# Residue Replacements in a Minibinder Against a PDZ Domain-Containing Protein

The target is a PDZ domain-containing protein from Clupeocephala, and the binder is a minibinder of 69 residues.

Target sequence: MSPPLAMWEREAVVVELEKGESGLGFSILDYQVSHTDASKTVLVIRSLVPGGVADKDGRLLPGDRLMFVNETDLEGSSLDYAVHVLKSTGYGPVRIGVAKPLPVSRLLIVCVHSFAKFRL

Starting binder sequence, the first parent sequence: QLFFSEDEYIFFVYNNKWVVAEGKKFMEIAKLYLEGKITEKEFVELLIKEQGKNPDEVLKEYFPNERFV

A model of the two together, with the target as the first chain:
Amino acid sequence: MSPPLAMWEREAVVVELEKGESGLGFSILDYQVSHTDASKTVLVIRSLVPGGVADKDGRLLPGDRLMFVNETDLEGSSLDYAVHVLKSTGYGPVRIGVAKPLPVSRLLIVCVHSFAKFRL
Amino acid sequence: QLFFSEDEYIFFVYNNKWVVAEGKKFMEIAKLYLEGKITEKEFVELLIKEQGKNPDEVLKEYFPNERFV
Repeated sequence: MSPPLAMWEREAVVVELEKGESGLGFSILDYQVSHTDASKTVLVIRSLVPGGVADKDGRLLPGDRLMFVNETDLEGSSLDYAVHVLKSTGYGPVRIGVAKPLPVSRLLIVCVHSFAKFRL
Repeated sequence: QLFFSEDEYIFFVYNNKWVVAEGKKFMEIAKLYLEGKITEKEFVELLIKEQGKNPDEVLKEYFPNERFV
């Protein structure tokens, strides 16, 4: 099975959030790109805590691909490891690198071609 | 605006909200798009209209441990 086509922009956007007692204010999910290689896991922002730090900032959105936090590369990392790293950051500024998803119209076309190639 | 496939579902984000499409329904509507019978906008609108399940419920089924940070 071929790996999926690129579904995010390649360049990271760096967002700096001011972490407080309530944390960063988002959740993540892990999407495994290849069922035979767990290192091909993509971490994706799943939801924002309403009124939380990320929500108030506005730059992090559901569907964004999480790439790094501060100096720690999260590409290919497990969900548990990524959560551990994110929770281990101290209060104050936290730099978060994300890749933005391609526009919906492009994603639909990519998905149609991938689905047709694989499933039809 | 994320697409990925889990057996019977395709998940994506539209207007900052998750949308879930059943794979079979997705392919039926995709065929109309590929044949030039509907626009990309109509493709998205039909996928949203034809959602058979609440996206949050399906996400919880496939990703049961929501981890907040």

Every structure and every change in binding described here was computed, not measured in a laboratory.

1. The first step combined two replacements, E40A/L59F, at Glu40 in the binder's second helix and Leu59 in its third. Carrying E40A/L59F, the binder was predicted to form a weaker interaction with the target than the parent sequence did, so neither replacement was kept. Glu40 had rested against the target's Ser105, and Ala40 reached nothing. Phe59 pressed firmly on the target's Leu29 and Arg46, which Leu59 had only grazed, and binder Asp56 gained a salt bridge with Arg46. The binder also shifted, losing the contacts of Phe4 with Tyr31 and Val13 with Pro62, and the hydrogen bond from Phe63's backbone to Arg46. The losses may have outweighed the gains, but the pair cannot be separated here.

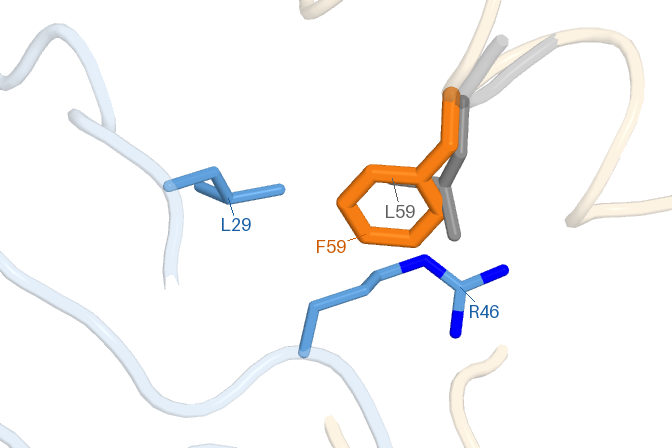
L59F in close-up, with the old side chain in gray, the new one in orange and the target's Leu29 and Arg46 in blue. Each close-up shows one of several predicted models, with close polar atoms joined by dashes; the description keeps to bonds found in a majority of the models.

2. Next came S5I/D7Q, with Ser5 in the first strand and Asp7 in the loop after it. With S5I/D7Q engineered in, the target was predicted to find the binder an essentially unchanged partner, and the parent sequence stayed as it was. Ile5, like Ser5, made only slight contact, near the target's Tyr31 and Cys111. Asp7's backbone had hydrogen-bonded to the target's Arg119, and Gln7 lost that bond. Phe63's backbone bond to Arg46 went too, while Phe26 gained packing on Leu108 and Leu59 on Arg46. The added nonpolar packing may have offset the lost hydrogen bonds.

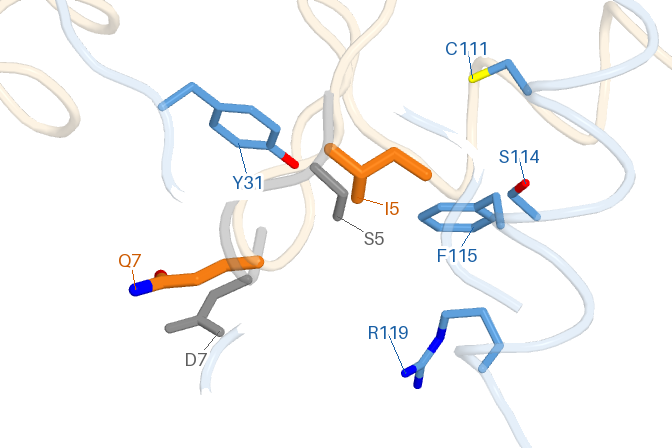
S5I and D7Q in close-up, with the target's Tyr31, Cys111 and Arg119 among the residues drawn.

3. F3Y/V58A changed Phe3 in the first strand and Val58 in the third helix. Binding with F3Y/V58A was predicted to hold at about the same level, and the parent sequence was retained. Phe3 had packed on the target's Met7 and Cys111. Tyr3 turned up elsewhere, lightly touching Ser34 and His35, a more polar setting that may suit its hydroxyl group. Residue 58 met no target residue before or after, and Phe4 lost its packing on Tyr31.

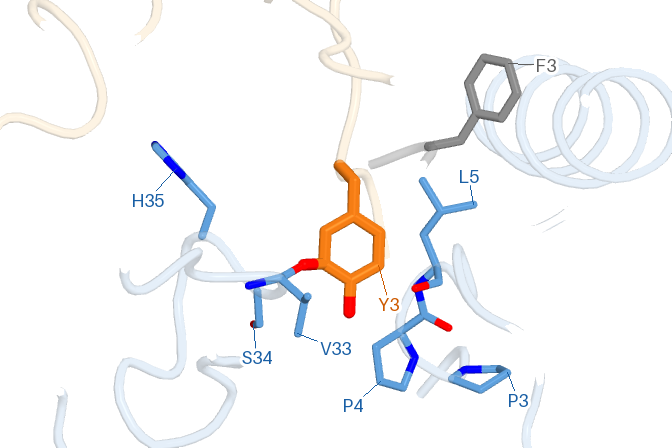
F3Y in close-up, with the old binder laid onto the new pose and the target's Ser34 and His35 among the residues drawn.

4. N16G was a single replacement, in the loop between the second and third strands. Carrying N16G, the binder was expected to form a weaker interaction than the parent sequence, which therefore remained in place. Asn16 had packed on the target's Leu61, and Gly16, having no side chain, could not. The binder shifted as well. Phe3 lost Met7, Phe4 lost Tyr31, and Phe63's backbone lost its hydrogen bond to Arg46, although Glu40 gained packing on Val104, Leu59 gained packing on Arg46, and Asp56 gained a salt bridge with Arg46. The missing side chain is the simplest candidate for the cause.

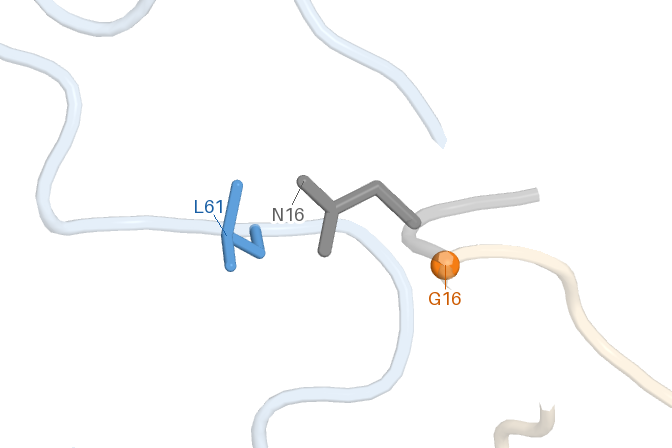
N16G in close-up, with the target's Leu61.

5. F3Y/I10P returned to Phe3 and added a proline in place of Ile10 in the second strand. With F3Y/I10P engineered in, the target was predicted to find the binder a far looser partner, and both replacements were dropped. Tyr3 now packed on the target's Pro3 and Ser114. Pro10 gave up Ile10's packing on Phe115 and only brushed Tyr31. The whole binder shifted, with Glu8 gaining contact with His35. Proline lacks the backbone hydrogen that strands use for pairing, so I10P is the likelier culprit, especially as F3Y had been tolerated alongside V58A. This step alone does not prove it.

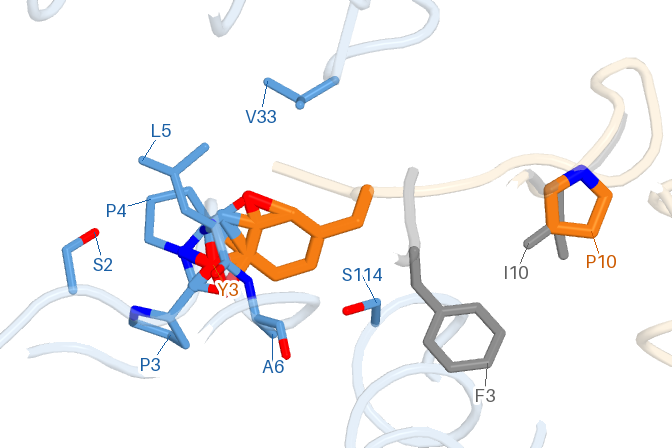
F3Y and I10P in close-up, with the old binder laid onto the new pose and the target's Pro3 and Ser114 among the residues drawn.

6. F3L tested position 3 by itself, exchanging an aromatic side chain for a smaller aliphatic one. Binding with F3L was predicted to hold, about level with the parent sequence, which was left unchanged. Leu3 kept the packing on the target's Cys111 but gave up Met7, while Phe26 gained contact with Leu108. Both side chains are nonpolar, which probably explains why the exchange cost so little.

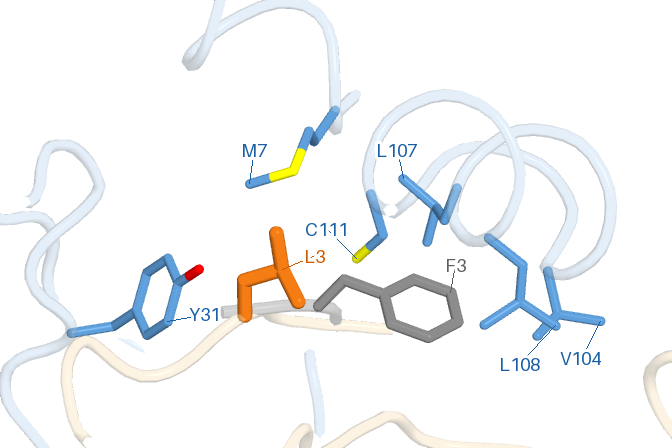
F3L in close-up, with the target's Met7 and Cys111 among the residues drawn.

7. V44I enlarged Val44, in the second helix, by one carbon. Carrying V44I, the binder was predicted to form an interaction that roughly matched that of the parent sequence, so Val44 was kept. Ile44 packed on the same two target residues as Val44, Val104 and Leu108. Phe3 lost Met7 and Phe4 lost Tyr31, without a visible penalty in the prediction. The likeness of the two side chains fits the result.

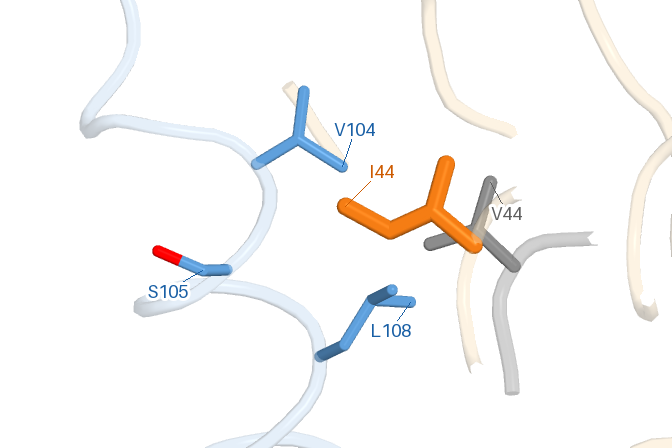
V44I in close-up, with the target's Val104, Ser105 and Leu108.

8. Y33R/V44I repeated that replacement and added an arginine in place of Tyr33 in the first helix. With Y33R/V44I engineered in, the target was expected to find the binder a nearly unchanged partner, and neither replacement was carried forward. Tyr33 had packed on the target's Ile109, whereas Arg33 lay against Leu108. Ile44 kept Val104 but lost Leu108, and Phe3 lost Met7. Since V44I alone had also made little difference, Y33R was probably close to neutral, perhaps because the long carbon chain of arginine can still pack on a nonpolar residue.

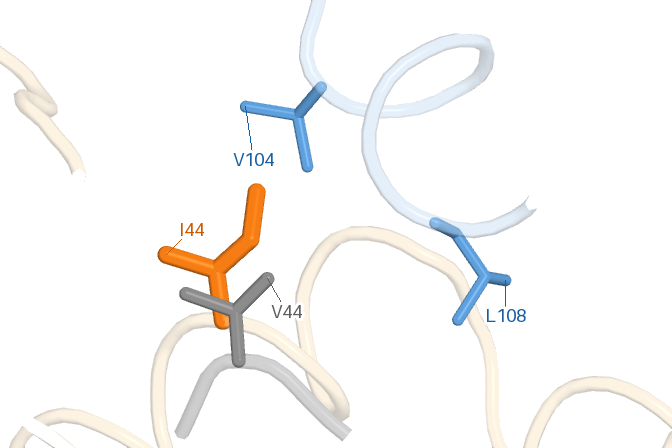
V44I, here alongside Y33R, in close-up with the target's Val104 and Leu108.

9. I10L/F68Y changed Ile10 in the second strand and Phe68 in the C-terminal loop. Binding with I10L/F68Y was predicted to hold at about the same level, and the parent sequence stood. Leu10 moved from the target's Phe115 to Cys111. Tyr68 packed on Ser27 and Val49 just as Phe68 had, so its ring was apparently what mattered there. Phe3 lost Met7 and Phe4 lost Tyr31.

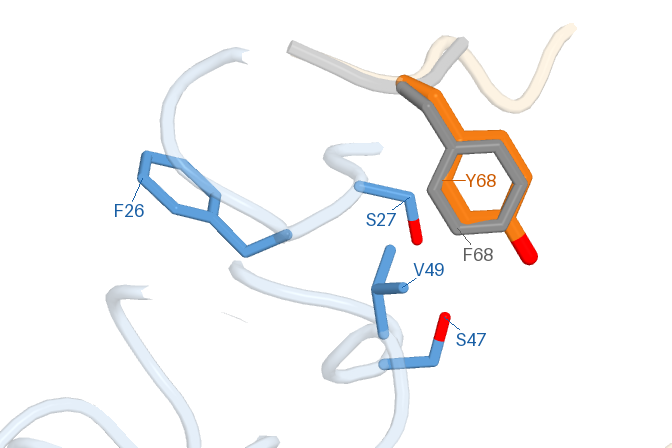
F68Y in close-up, with the target's Phe26, Ser27, Ser47 and Val49.

10. F4M/F26P replaced two aromatic residues, Phe4 in the first strand and Phe26 in the first helix. Carrying F4M/F26P, the binder was predicted to form a far weaker interaction than the parent sequence, and both replacements were discarded. Phe4 had packed on the target's Tyr31, and Phe26 on Cys111, Val112 and Phe115. For the variant, the model could not place the binder reliably, so its new contacts cannot be read. Proline tends to break helices, which makes F26P a plausible cause, but F4M was never tried without it.

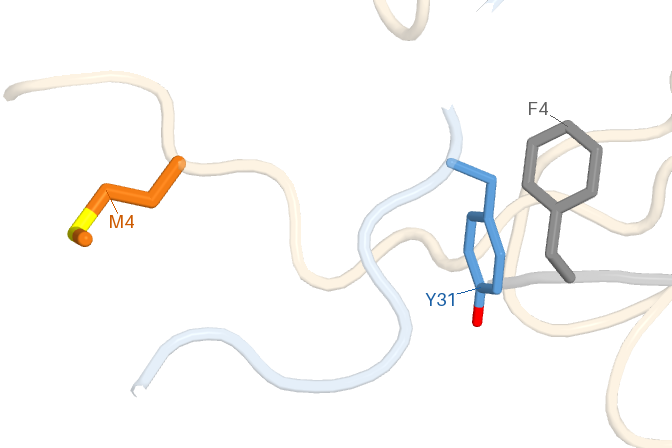
F4M in close-up, with the variant laid onto the earlier design's pose and the target's Tyr31.

11. V13M placed a longer, more flexible side chain in the second strand. With V13M engineered in, the target was predicted to find the binder a looser partner, so Val13 remained. Met13 packed on the target's Pro62, as Val13 had, and Phe63 even gained contact with Asp30. The contacts therefore do not explain the loss.

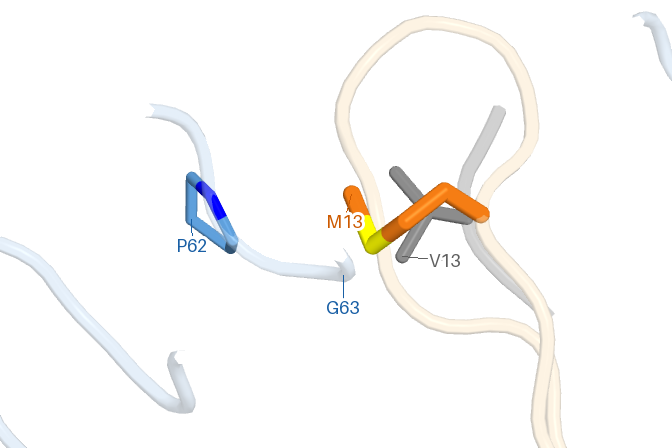
V13M in close-up, with the target's Pro62 and Gly63.

12. Q1P/L59F put a proline at the N-terminus and brought back the phenylalanine at position 59, this time with Glu40 intact. Binding with Q1P/L59F was predicted to improve, and the binder with both replacements became the new parent sequence. Gln1 had touched only the target's Pro101, while Pro1 packed on Met7, Trp8, Gly63 and Pro101. Phe59 again pressed on Leu29 and Arg46. Leu2 gained Leu108, Trp18 gained packing on Arg46, and Asp56 formed a salt bridge with Arg46. Contacts of Phe3 with Met7, Phe4 with Tyr31 and Ile10 with Phe115 were lost. The broader nonpolar packing may account for the gain, though the two replacements share the credit.

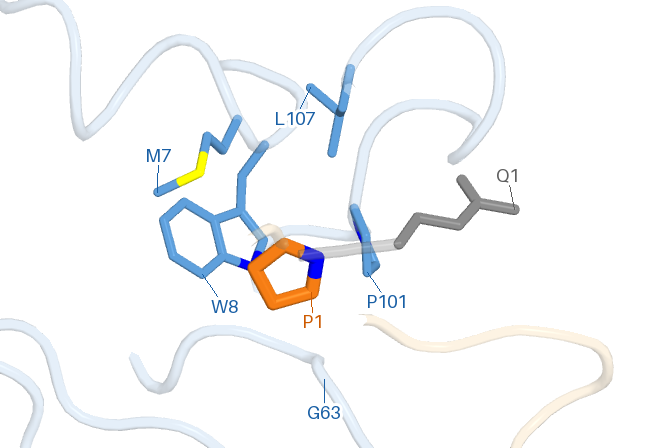
Q1P in close-up, with the old binder laid onto the new pose and the target's Met7, Trp8, Gly63 and Pro101 among the residues drawn.

13. F3L/V58M was built on this new parent sequence, at Phe3 in the first strand and Val58 in the third helix. Carrying F3L/V58M, the binder was predicted to form a stronger interaction than the parent sequence, and both replacements were carried forward. Phe3 now packed on the target's Tyr31 and Val44, and Leu3 kept only Tyr31. Met58, like Val58, touched no target residue, and Trp18 lost its packing on Arg46. The contacts thus shrank while the prediction rose, so they do not explain the gain. F3L alone had been neutral in the earlier parent sequence.

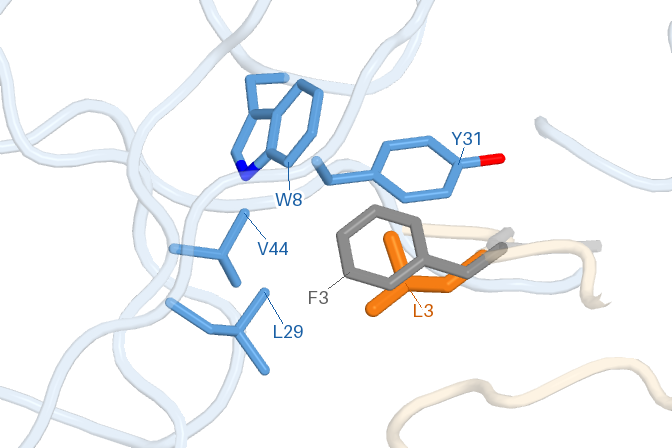
F3L in close-up, with the target's Tyr31 and Val44 among the residues drawn.

14. F59I/R67Q altered the new Phe59 and also Arg67 in the C-terminal loop. With F59I/R67Q engineered in, the target was expected to find the binder a looser partner, and the parent sequence was kept. Ile59 still packed on the target's Leu29 and Arg46. Gln67 kept its backbone hydrogen bonding with Ile28 and its packing on Leu79 and Val83, but a hydrogen bond to Asp80 replaced Arg67's salt bridge. It also removed a positive charge lying close to Lys87. Asn65 lost its hydrogen bonds to Asp30. Losing the charge pairing with Asp80 may have contributed, but F59I cannot be ruled out.

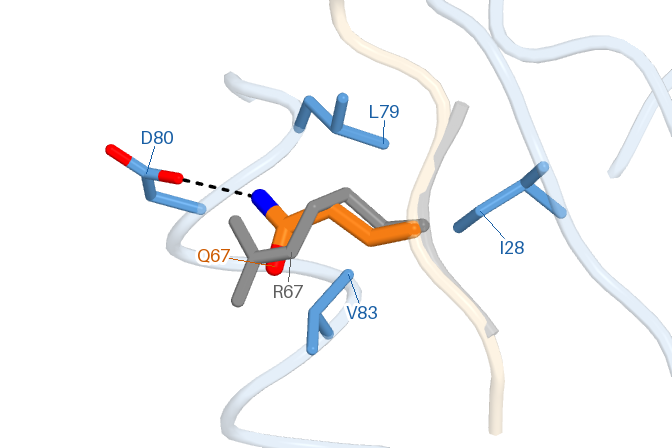
R67Q in close-up, with the target's Ile28, Leu79, Asp80 and Val83.

15. E8F exchanged a charged residue in the second strand for a large aromatic one. Binding with E8F was predicted to worsen greatly, and Glu8 stayed. Neither Glu8 nor Phe8 made a lasting contact with the target. Elsewhere, Pro1 lost Met7 and Asn65 lost its hydrogen bond to the backbone of Asp30, while Tyr14 gained Val104 and Asn65 gained Leu79. These changes seem too small for so large a drop, which the contacts leave unexplained.

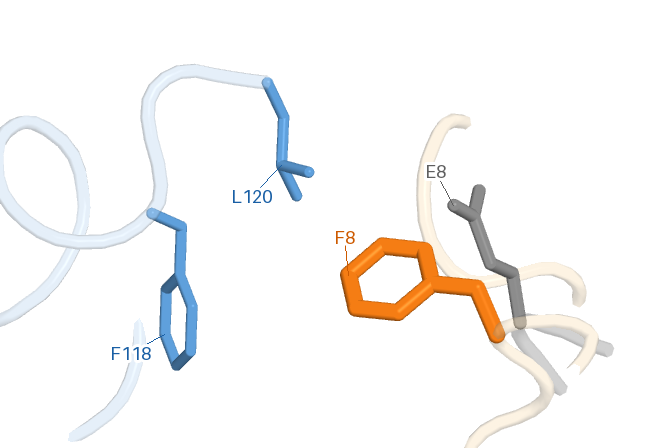
E8F in close-up, with the target's Phe118 and Leu120.

16. I29Y replaced an aliphatic residue in the first helix with an aromatic one bearing a hydroxyl group. Carrying I29Y, the binder was predicted to form a stronger interaction than the parent sequence, and Tyr29 was carried forward. Neither Ile29 nor Tyr29 touched the target, and no other contact changed notably. The benefit may arise within the binder itself, but the contacts cannot show how.

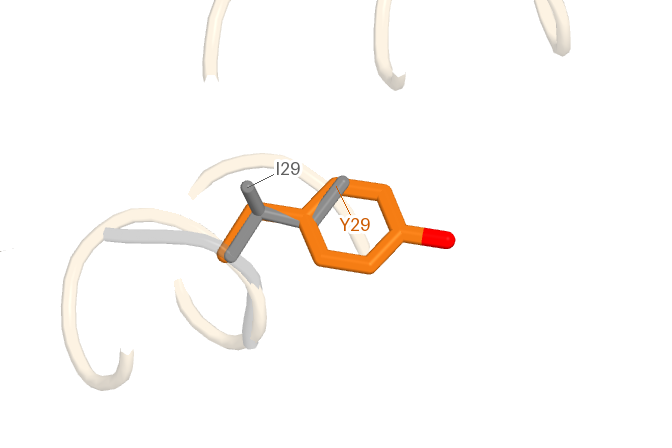
I29Y in close-up, with no target residue close enough to be drawn.

17. E66Y replaced a charged residue in the C-terminal loop with an aromatic one. With E66Y engineered in, the target was predicted to find the binder much the same partner, so Glu66 was retained. Glu66 had hydrogen-bonded to the target's Ser27 and Ser47 and packed on Ser27 and Arg46. Tyr66 packed on Leu29 and Arg46 instead, and Asn65 lost its hydrogen bonds to Asp30. Aromatic packing may have made up for the lost polar contacts.

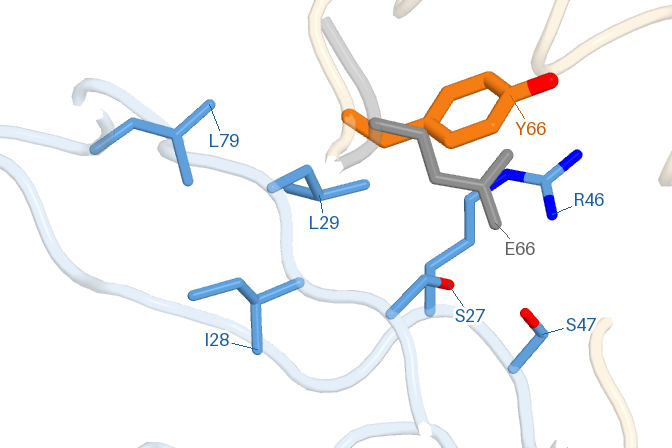
E66Y in close-up, with the target's Ser27, Leu29, Arg46 and Ser47 among the residues drawn.

The best design overall was the parent sequence left after this last step. It carries Q1P, F3L, I29Y, V58M and L59F, and was predicted to bind far better than the starting binder.

Final binder sequence: PLLFSEDEYIFFVYNNKWVVAEGKKFMEYAKLYLEGKITEKEFVELLIKEQGKNPDEMFKEYFPNERFV

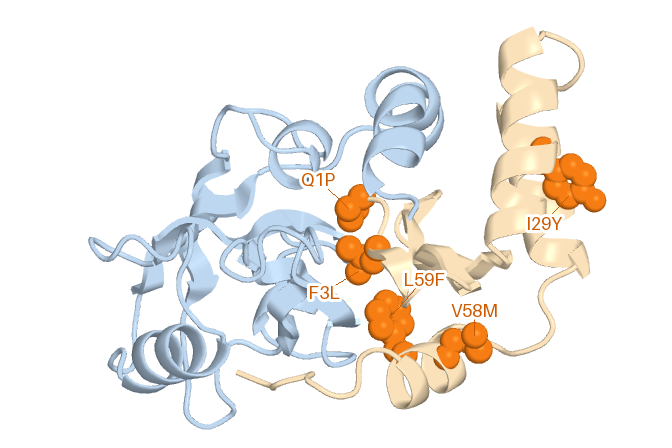
The whole final complex, with the target in pale blue, the binder in pale orange and the side chains that differ from the start as orange spheres.

What this target wants, as far as the predictions go, is a mostly nonpolar surface with a few well-placed polar contacts. At the N-terminus they favor proline at position 1, against Met7, Trp8, Gly63 and Pro101, and phenylalanine at position 59, against Leu29 and Arg46, though the improvement came from the two together. Position 3 accepts leucine or phenylalanine. Along the helices, Phe26, Met27 and Phe43 supply nonpolar packing on the target's stretch from Val104 to Phe115, and position 44 takes valine or isoleucine equally well.

The polar contacts sit around this packing. In the final model, Glu40 hydrogen-bonds to Ser105, Asp56 pairs with Arg46, and Arg67 pairs with Asp80. Keeping Glu40 and Arg67 looks prudent, although each was replaced only alongside another residue. Position 68 wants an aromatic ring, while position 66 did about as well with tyrosine as with glutamate.

The clearest warnings come from single replacements: keep Asn16 and Val13, and do not put phenylalanine at position 8. Proline within the second strand or first helix is best avoided too, though both cases involved a second replacement. Finally, I29Y shows that a residue can matter in the prediction without touching the target, so a list of contacts is a guide to the interface and not a full account of it.